# Side-chain swaps in a minibinder against a DUF1934 protein

The target is a DUF1934 domain-containing protein from Eubacteriales.

Target sequence: MKDVIISITGTQTVDSGDDVIELVTDGKYCYSENESLIIYNESSLTGMEGTKTTFKIEKDVVTLTREGAVNSQMLFQKGRKHFFIYDTPYGATTMGVDTRKLHTNMGEHGGKMDIVYSVDVDNLILGKNVFSINVKEVKA

Starting binder: MRTLEDVIRDSRELRRAFLREARAANIAAGIIDPDSGTVRLTADEFFDMQPGGPIFMEALAEWRKEQAAANQ

Predicted structure:
Amino acid sequence: MKDVIISITGTQTVDSGDDVIELVTDGKYCYSENESLIIYNESSLTGMEGTKTTFKIEKDVVTLTREGAVNSQMLFQKGRKHFFIYDTPYGATTMGVDTRKLHTNMGEHGGKMDIVYSVDVDNLILGKNVFSINVKEVKA
Amino acid sequence: MRTLEDVIRDSRELRRAFLREARAANIAAGIIDPDSGTVRLTADEFFDMQPGGPIFMEALAEWRKEQAAANQ
């Protein structure tokens, strides 16, 4: 696996304008013919295990898996709503994910991915997001 | 009596309040420009700010306890 810098921006559209939040972290990247993997962990500065986050990028589906203090597996697929169980220390619930756009351009040395989606509980919209993800290989 | 829609709205307001504080800290630390529309977060903070994240889940769990108690 290659060492990479992962940049994720999340954009939420609300009445008063867009909120843009950004995560920049180091992680691991694996590229193959049928899938790409983006993996990162929370820092272990406290000596405790954080949440491991994995994006698995296939032709028409992106799977976001989070494992640790939080456990979930979200599937993003344009034109097909998916449901996942979001399991936290506070309890578990089933959420729906409706993907409006899914664009990926991943290669051997990284790439870019954009996901436009919404999340709901019992068809009540919790929010709409635009994830913009950039993966860049760390030069040795 | 609080509804699920109220829980969703209240959790959204908590996320926005957190983002305002995080933005102020970013500016004070020189991480972002005051004119920037971006807030830099840690990995855990980023996902906490997602609409269905832990802030919502904690509120949902508390709301469910209230509903269960009212039915006893």

All structures and changes in binding described here were computed, and none was checked by experiment.

## R16K/L41E

For the R16K/L41E variant, predicted binding was far weaker than the starting design's. The binder's Arg16 had formed a salt bridge with target Asp19, while Leu41, on its strand, had packed against target Ile21. No reliable pose emerged. A carboxylate beside Ile21 seems the likelier problem, since lysine keeps arginine's charge.

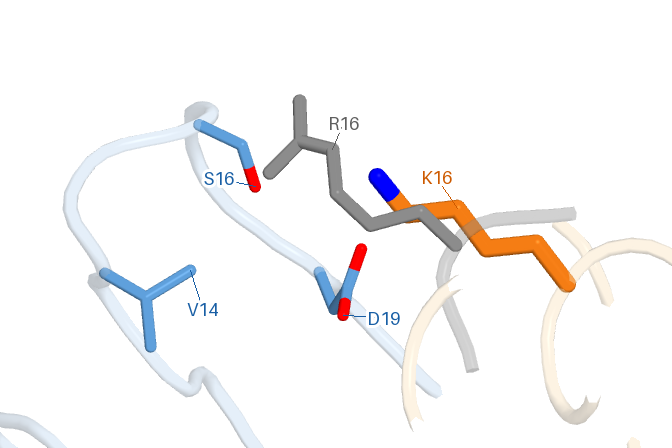
R16K near target Val14, Ser16 and Asp19, with the old side chain gray, the new one orange and target residues blue. The close-ups each come from a single predicted structure, whose polar contacts are dashed; the description keeps to bonds found in a majority of the models.

## L41F

Relative to the working design, still the original, L41F made the modelled interaction neither stronger nor weaker. Like leucine, the ring lay against target Ile21, and the backbone hydrogen bond to target Glu22 survived. The site apparently tolerated a larger hydrophobic group without rewarding it.

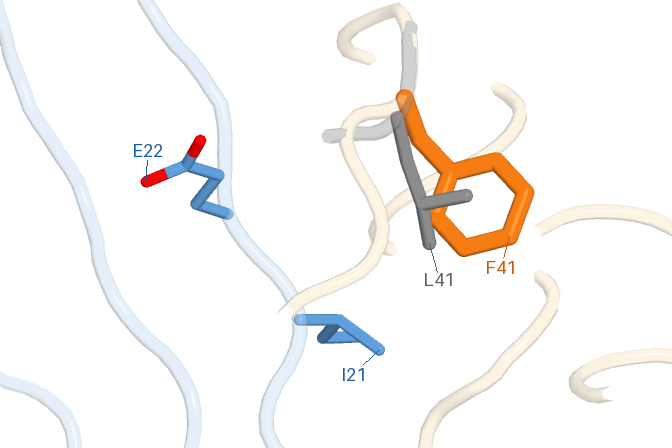
L41F beside target Ile21 and Glu22.

## F46T/R64T

Given F46T/R64T, the model expected greatly diminished binding and found no convincing pose. The binder's Phe46 had nestled among target Ile8, Gly10, Ile21, Leu23 and Phe131. Its Arg64, in helix 3, had hydrogen-bonded to target Thr93 and the Ala92 backbone. Threonine is probably too short for either job, though the paired swaps left the blame unresolved.

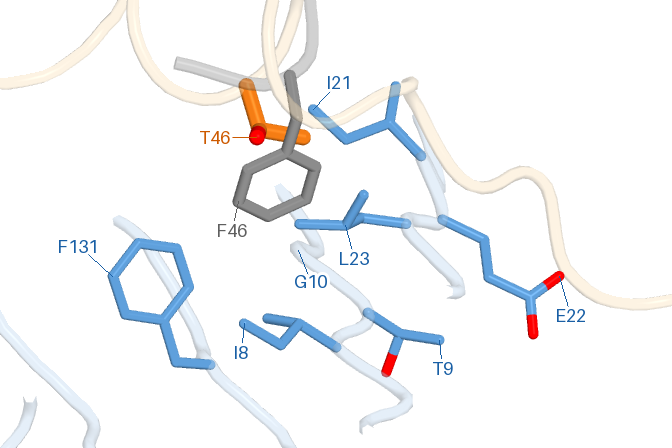
F46T among target Ile8, Ile21, Leu23 and Phe131, with the variant overlaid on the earlier pose.

## L19F

For the L19F variant, the computed strength of binding held steady. The binder's Leu19, in helix 1, had touched target Ile21, and phenylalanine also reached target Asp19. An acidic side chain offers a ring little, which may explain the absence of a gain.

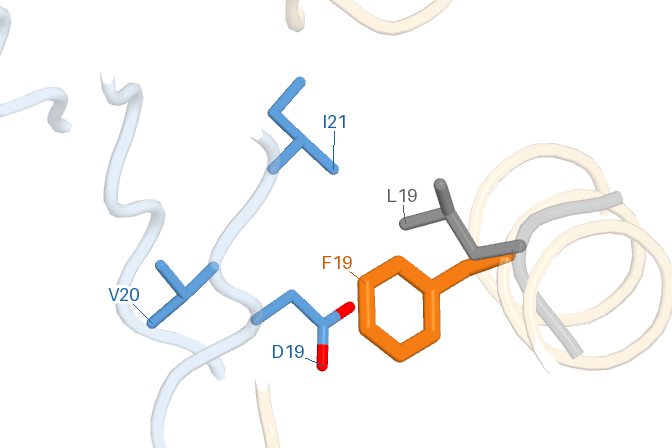
L19F near target Asp19, Val20 and Ile21.

## A61M

The A61M form was predicted to bind better than the working design, and replaced it. In helix 3, the binder's Ala61 had reached only target Tyr90, whereas methionine extended over Gly91 and Ala92 too. Its long, flexible side chain probably covered surface that a methyl group had left exposed.

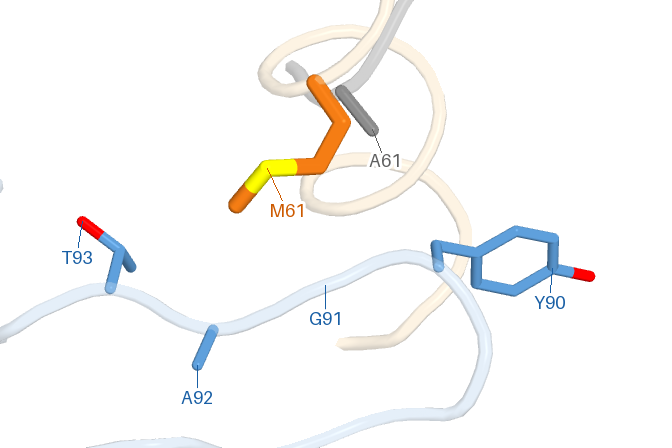
A61M against target Tyr90, Gly91, Ala92 and Thr93.

## F47A/M49Q

For F47A/M49Q, expected binding was much weaker than the working design's, with no dependable pose. In helix 2, the binder's Phe47 had rested on target Arg66, and Met49 had made a backbone hydrogen bond to target Gln12. Glutamine could in principle keep that bond, so lost hydrophobic bulk at either position is a plausible cause.

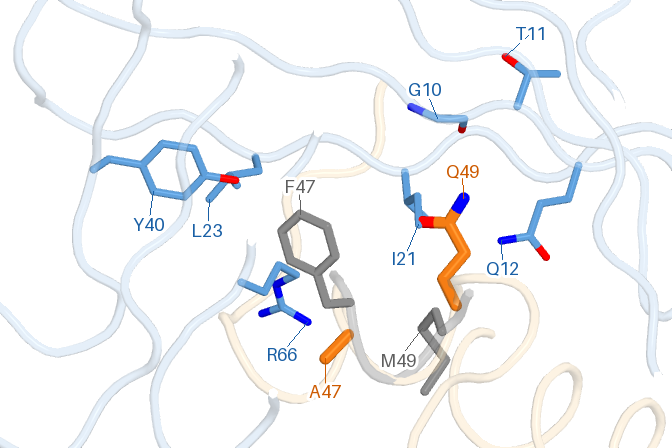
F47A/M49Q near target Gln12, Tyr40 and Arg66, with the variant overlaid on the earlier pose.

## Q50R

Relative to the working design, Q50R weakened the predicted interaction. The binder's loop residue Gln50 had packed against target Phe131, but arginine only grazed target Gln12, Ser72, Met74 and Tyr86. The longer, charged side chain seemingly fitted poorly, and a new salt bridge from binder Asp44 to target Arg66 did not compensate.

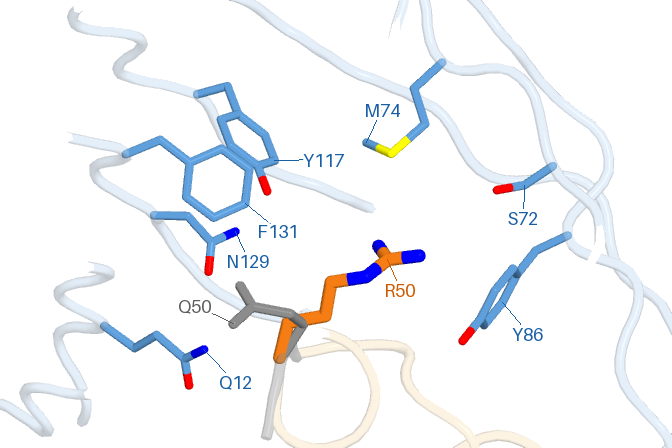
Q50R among target Gln12, Ser72, Met74, Tyr86 and Phe131.

## V39L

Given V39L, the model expected diminished binding. Leucine kept the binder strand's backbone hydrogen bonds to target Val20 and Glu22 and added contact with Ile21, while binder Arg16 lost its bridge to target Asp19. The contacts gave no clear explanation, although beta-branched valine generally suits strands better.

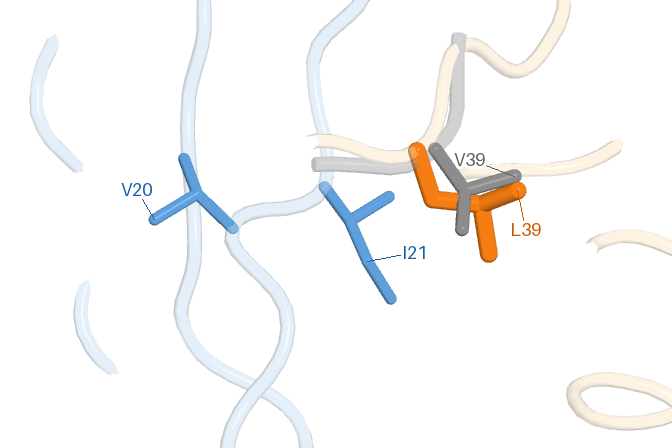
V39L beside target Val20 and Ile21.

## A43I

For the A43I variant, predicted binding strength fell. The binder's Ala43, in helix 2, had sat against target Leu23 and Glu42, and isoleucine additionally met Thr25 and Tyr40. Binder Arg16 again lost its salt bridge. The extra bulk may have crowded a snug site and nudged the binder.

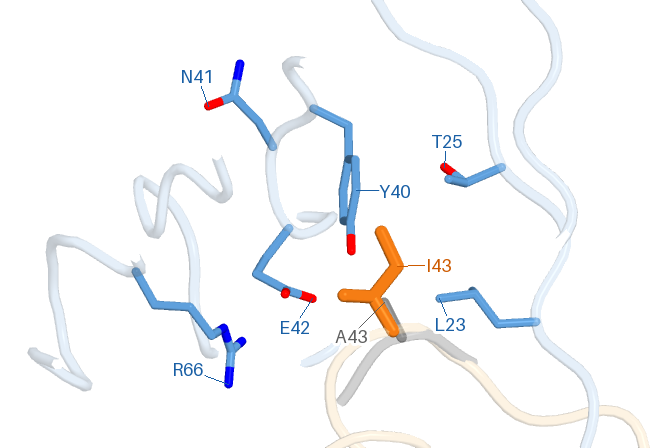
A43I among target Leu23, Thr25, Tyr40 and Glu42.

## F47E/L60I

The F47E/L60I form outperformed the working design in predicted binding and took its place. Where the binder's Phe47 had simply leaned on target Arg66, glutamate formed a salt bridge with it, hydrogen-bonded to target Tyr40 and touched Thr53. Binder position 60 traded target Thr93 for Val121.

In helix 1, binder Arg15 took over the bridge to target Asp19 from Arg16, and Arg12 bonded to the target's Ile125 backbone. Charge pairing with Arg66 is an attractive explanation, but neither swap was tested alone.

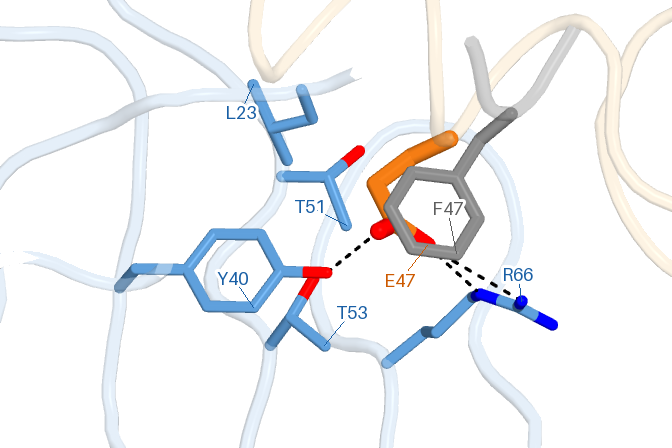
F47E near target Tyr40, Thr53 and Arg66.

## D44Q

For the D44Q variant, expected binding was on par with the working design's. Glutamine removed the like-charge pairing of binder Asp44 with target Glu42 and kept the backbone hydrogen bond there. However, hydrogen bonds to target Thr51 and, from binder Gln50, to target Asn129 disappeared, perhaps cancelling any benefit.

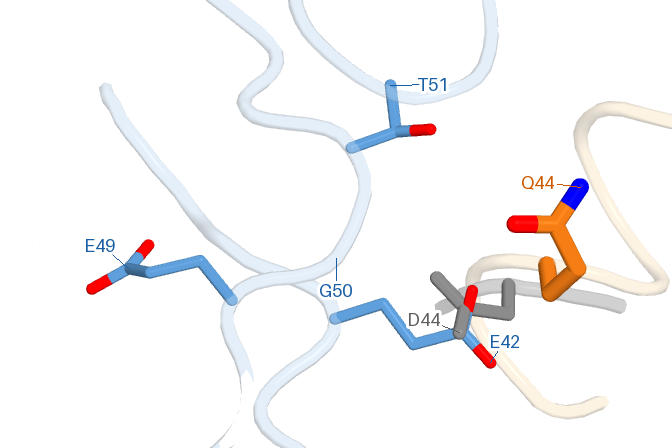
D44Q near target Glu42 and Thr51.

## G37S/E47K

Relative to the working design, G37S/E47K made the modelled interaction far weaker. Binder loop position 37 hardly met the target as either residue. Lys47 lost glutamate's links to target Tyr40 and Arg66, the pose shifted, and binder Val39 lost its backbone bond to target Glu22. Repulsion between lysine and Arg66 was a likely contributor, though serine could also have strained the loop.

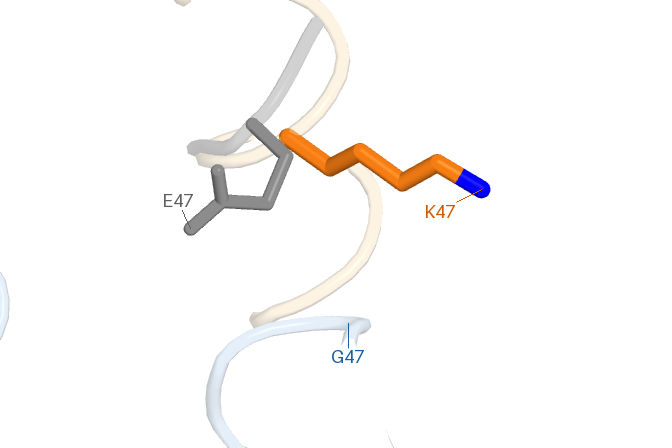
E47K near target Gly47, with the old binder overlaid on the new pose.

## A43I/R64A

Given A43I/R64A, the model expected sharply diminished binding. The binder's Ile43 again pressed against target Thr25. Binder Arg64 had held target Ala92 and Thr93 through hydrogen bonds and Asp122 through a salt bridge, all of which alanine gave up. Since A43I alone had cost less in an earlier background, losing the arginine probably added to the damage.

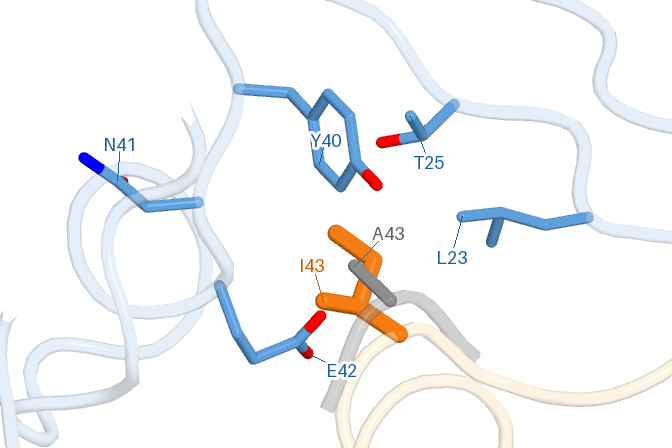
A43I among target Leu23, Thr25, Tyr40, Asn41 and Glu42.

## P54L/E58R

For the P54L/E58R variant, computed binding strength grew, making this the working design. Both helix 3 residues of the binder had touched target Val70. Leu54 kept that contact and added target Thr88 and Tyr90, while Arg58 settled against Tyr90, as did binder Met61. Fuller coverage of this aromatic ring plausibly helped, though the credit could not be divided.

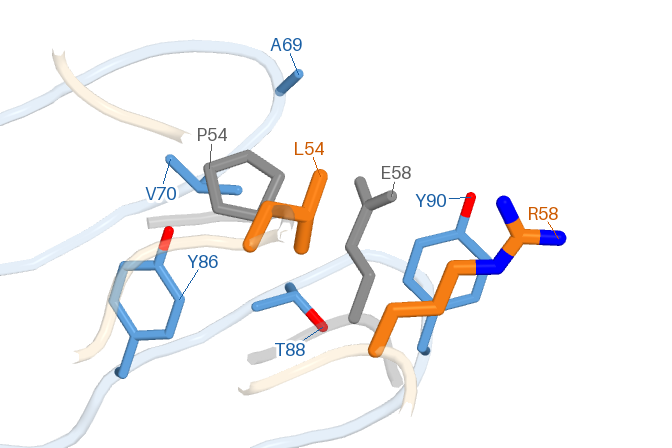
P54L/E58R near target Val70, Thr88 and Tyr90.

## G37K/D44Q

The G37K/D44Q form was predicted to perform on a par with the working design. The binder's Lys37 only brushed target Val20, as glycine had. Gln44 gave up aspartate's salt bridge to target Arg66 but also escaped the repulsion from target Glu42, possibly an even trade.

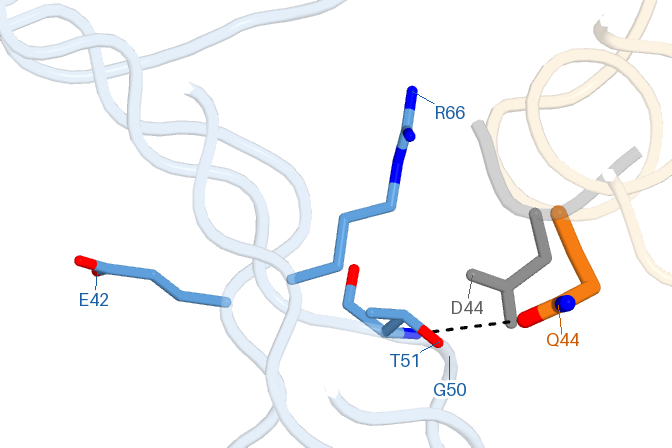
D44Q near target Glu42, Thr51 and Arg66.

## D48N

For D48N, expected binding matched the working design's. Neither aspartate nor asparagine at this position in the binder's helix 2 made lasting contact with the target, so the charge presumably mattered little.

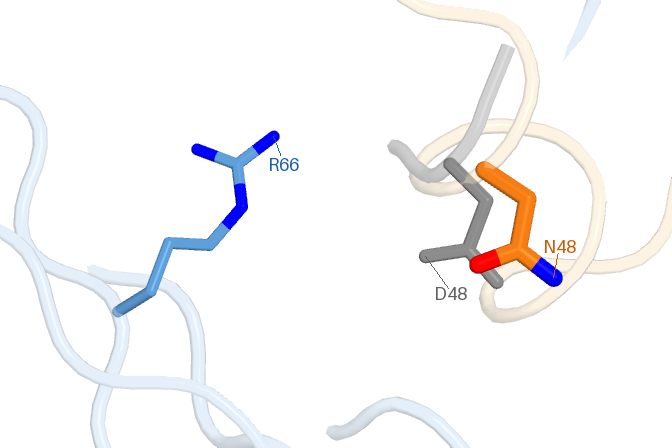
D48N near target Arg66.

## F56Y

Relative to the working design, F56Y left the predicted interaction about as strong. The binder's Phe56, in helix 3, had packed against target Leu126, whereas tyrosine hydrogen-bonded to target Gln12. The polar gain may have just offset the hydrophobic loss.

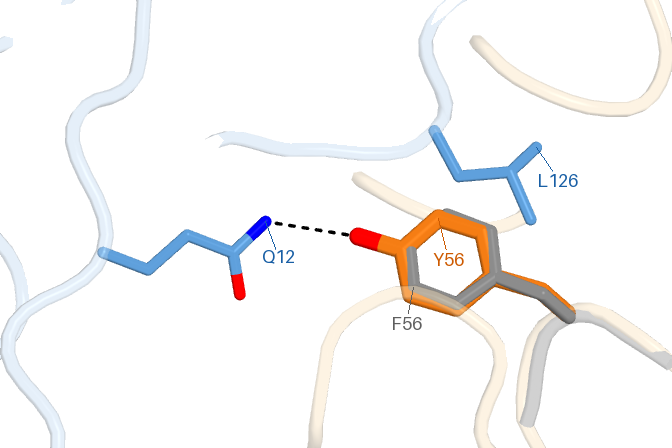
F56Y with target Gln12 and Leu126.

## L4F/G53R

Given L4F/G53R, the model expected severely diminished binding and produced no trustworthy pose. The binder's Leu4, in helix 1, had packed against target Leu124, and its loop residue Gly53 had skimmed target Tyr86. Either larger side chain could have clashed, and replacing glycine may have distorted the turn into helix 3.

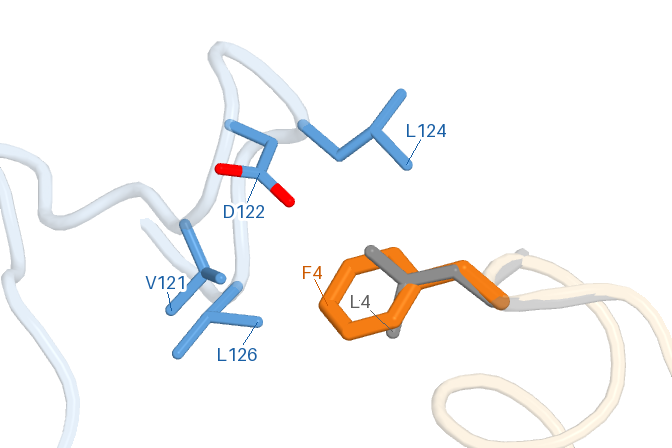
L4F near target Val121, Asp122, Leu124 and Leu126, with the variant overlaid on the earlier pose.

## What this target wants

The best design carried F47E/P54L/E58R/L60I/A61M. It had a confidently modelled interface and was predicted to bind far better than the starting binder.

Final sequence: MRTLEDVIRDSRELRRAFLREARAANIAAGIIDPDSGTVRLTADEFEDMQPGGLIFMRAIMEWRKEQAAANQ

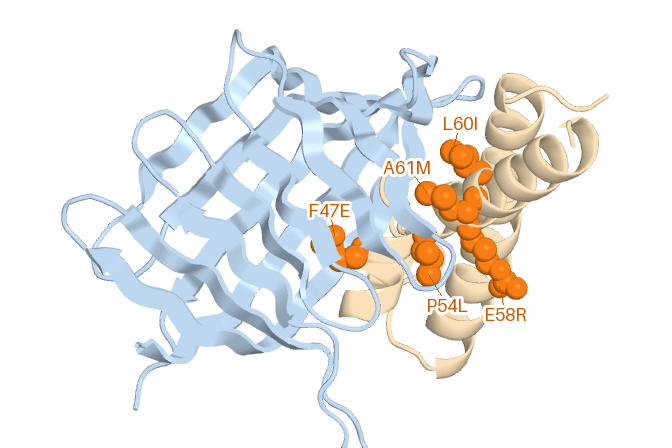
The final complex, with the target pale blue, the binder pale orange and side chains that differ from the start as orange spheres.

The predictions favored a binder strand paired with target Val20 and Glu22, with valine at binder position 39 and leucine or phenylalanine at 41. Beside it, the binder's aromatic Phe46 filled the hydrophobic patch around target Ile8, Ile21, Leu23 and Phe131, while small Ala43 and neutral Gln50 did better than their larger replacements. Binder Leu4 and Ile8 covered target Leu124.

The favored designs also covered the region around target Tyr90 with long side chains at binder positions 54, 58 and 61, of which only Met61 was shown to help alone. They matched charges too, with binder Glu47 facing target Arg66 and binder Arg64 reaching target Thr93 and Asp122.

Binder positions 19, 44, 48 and 56 tolerated the modest swaps tried. The predictions argued against Leu39, Ile43 and Arg50 in the binder. On the less certain evidence of paired swaps, they also disfavored an acid at 41, alanine or lysine at 47, shortening Phe46 or Arg64, and adding bulk at 4 and 53 together.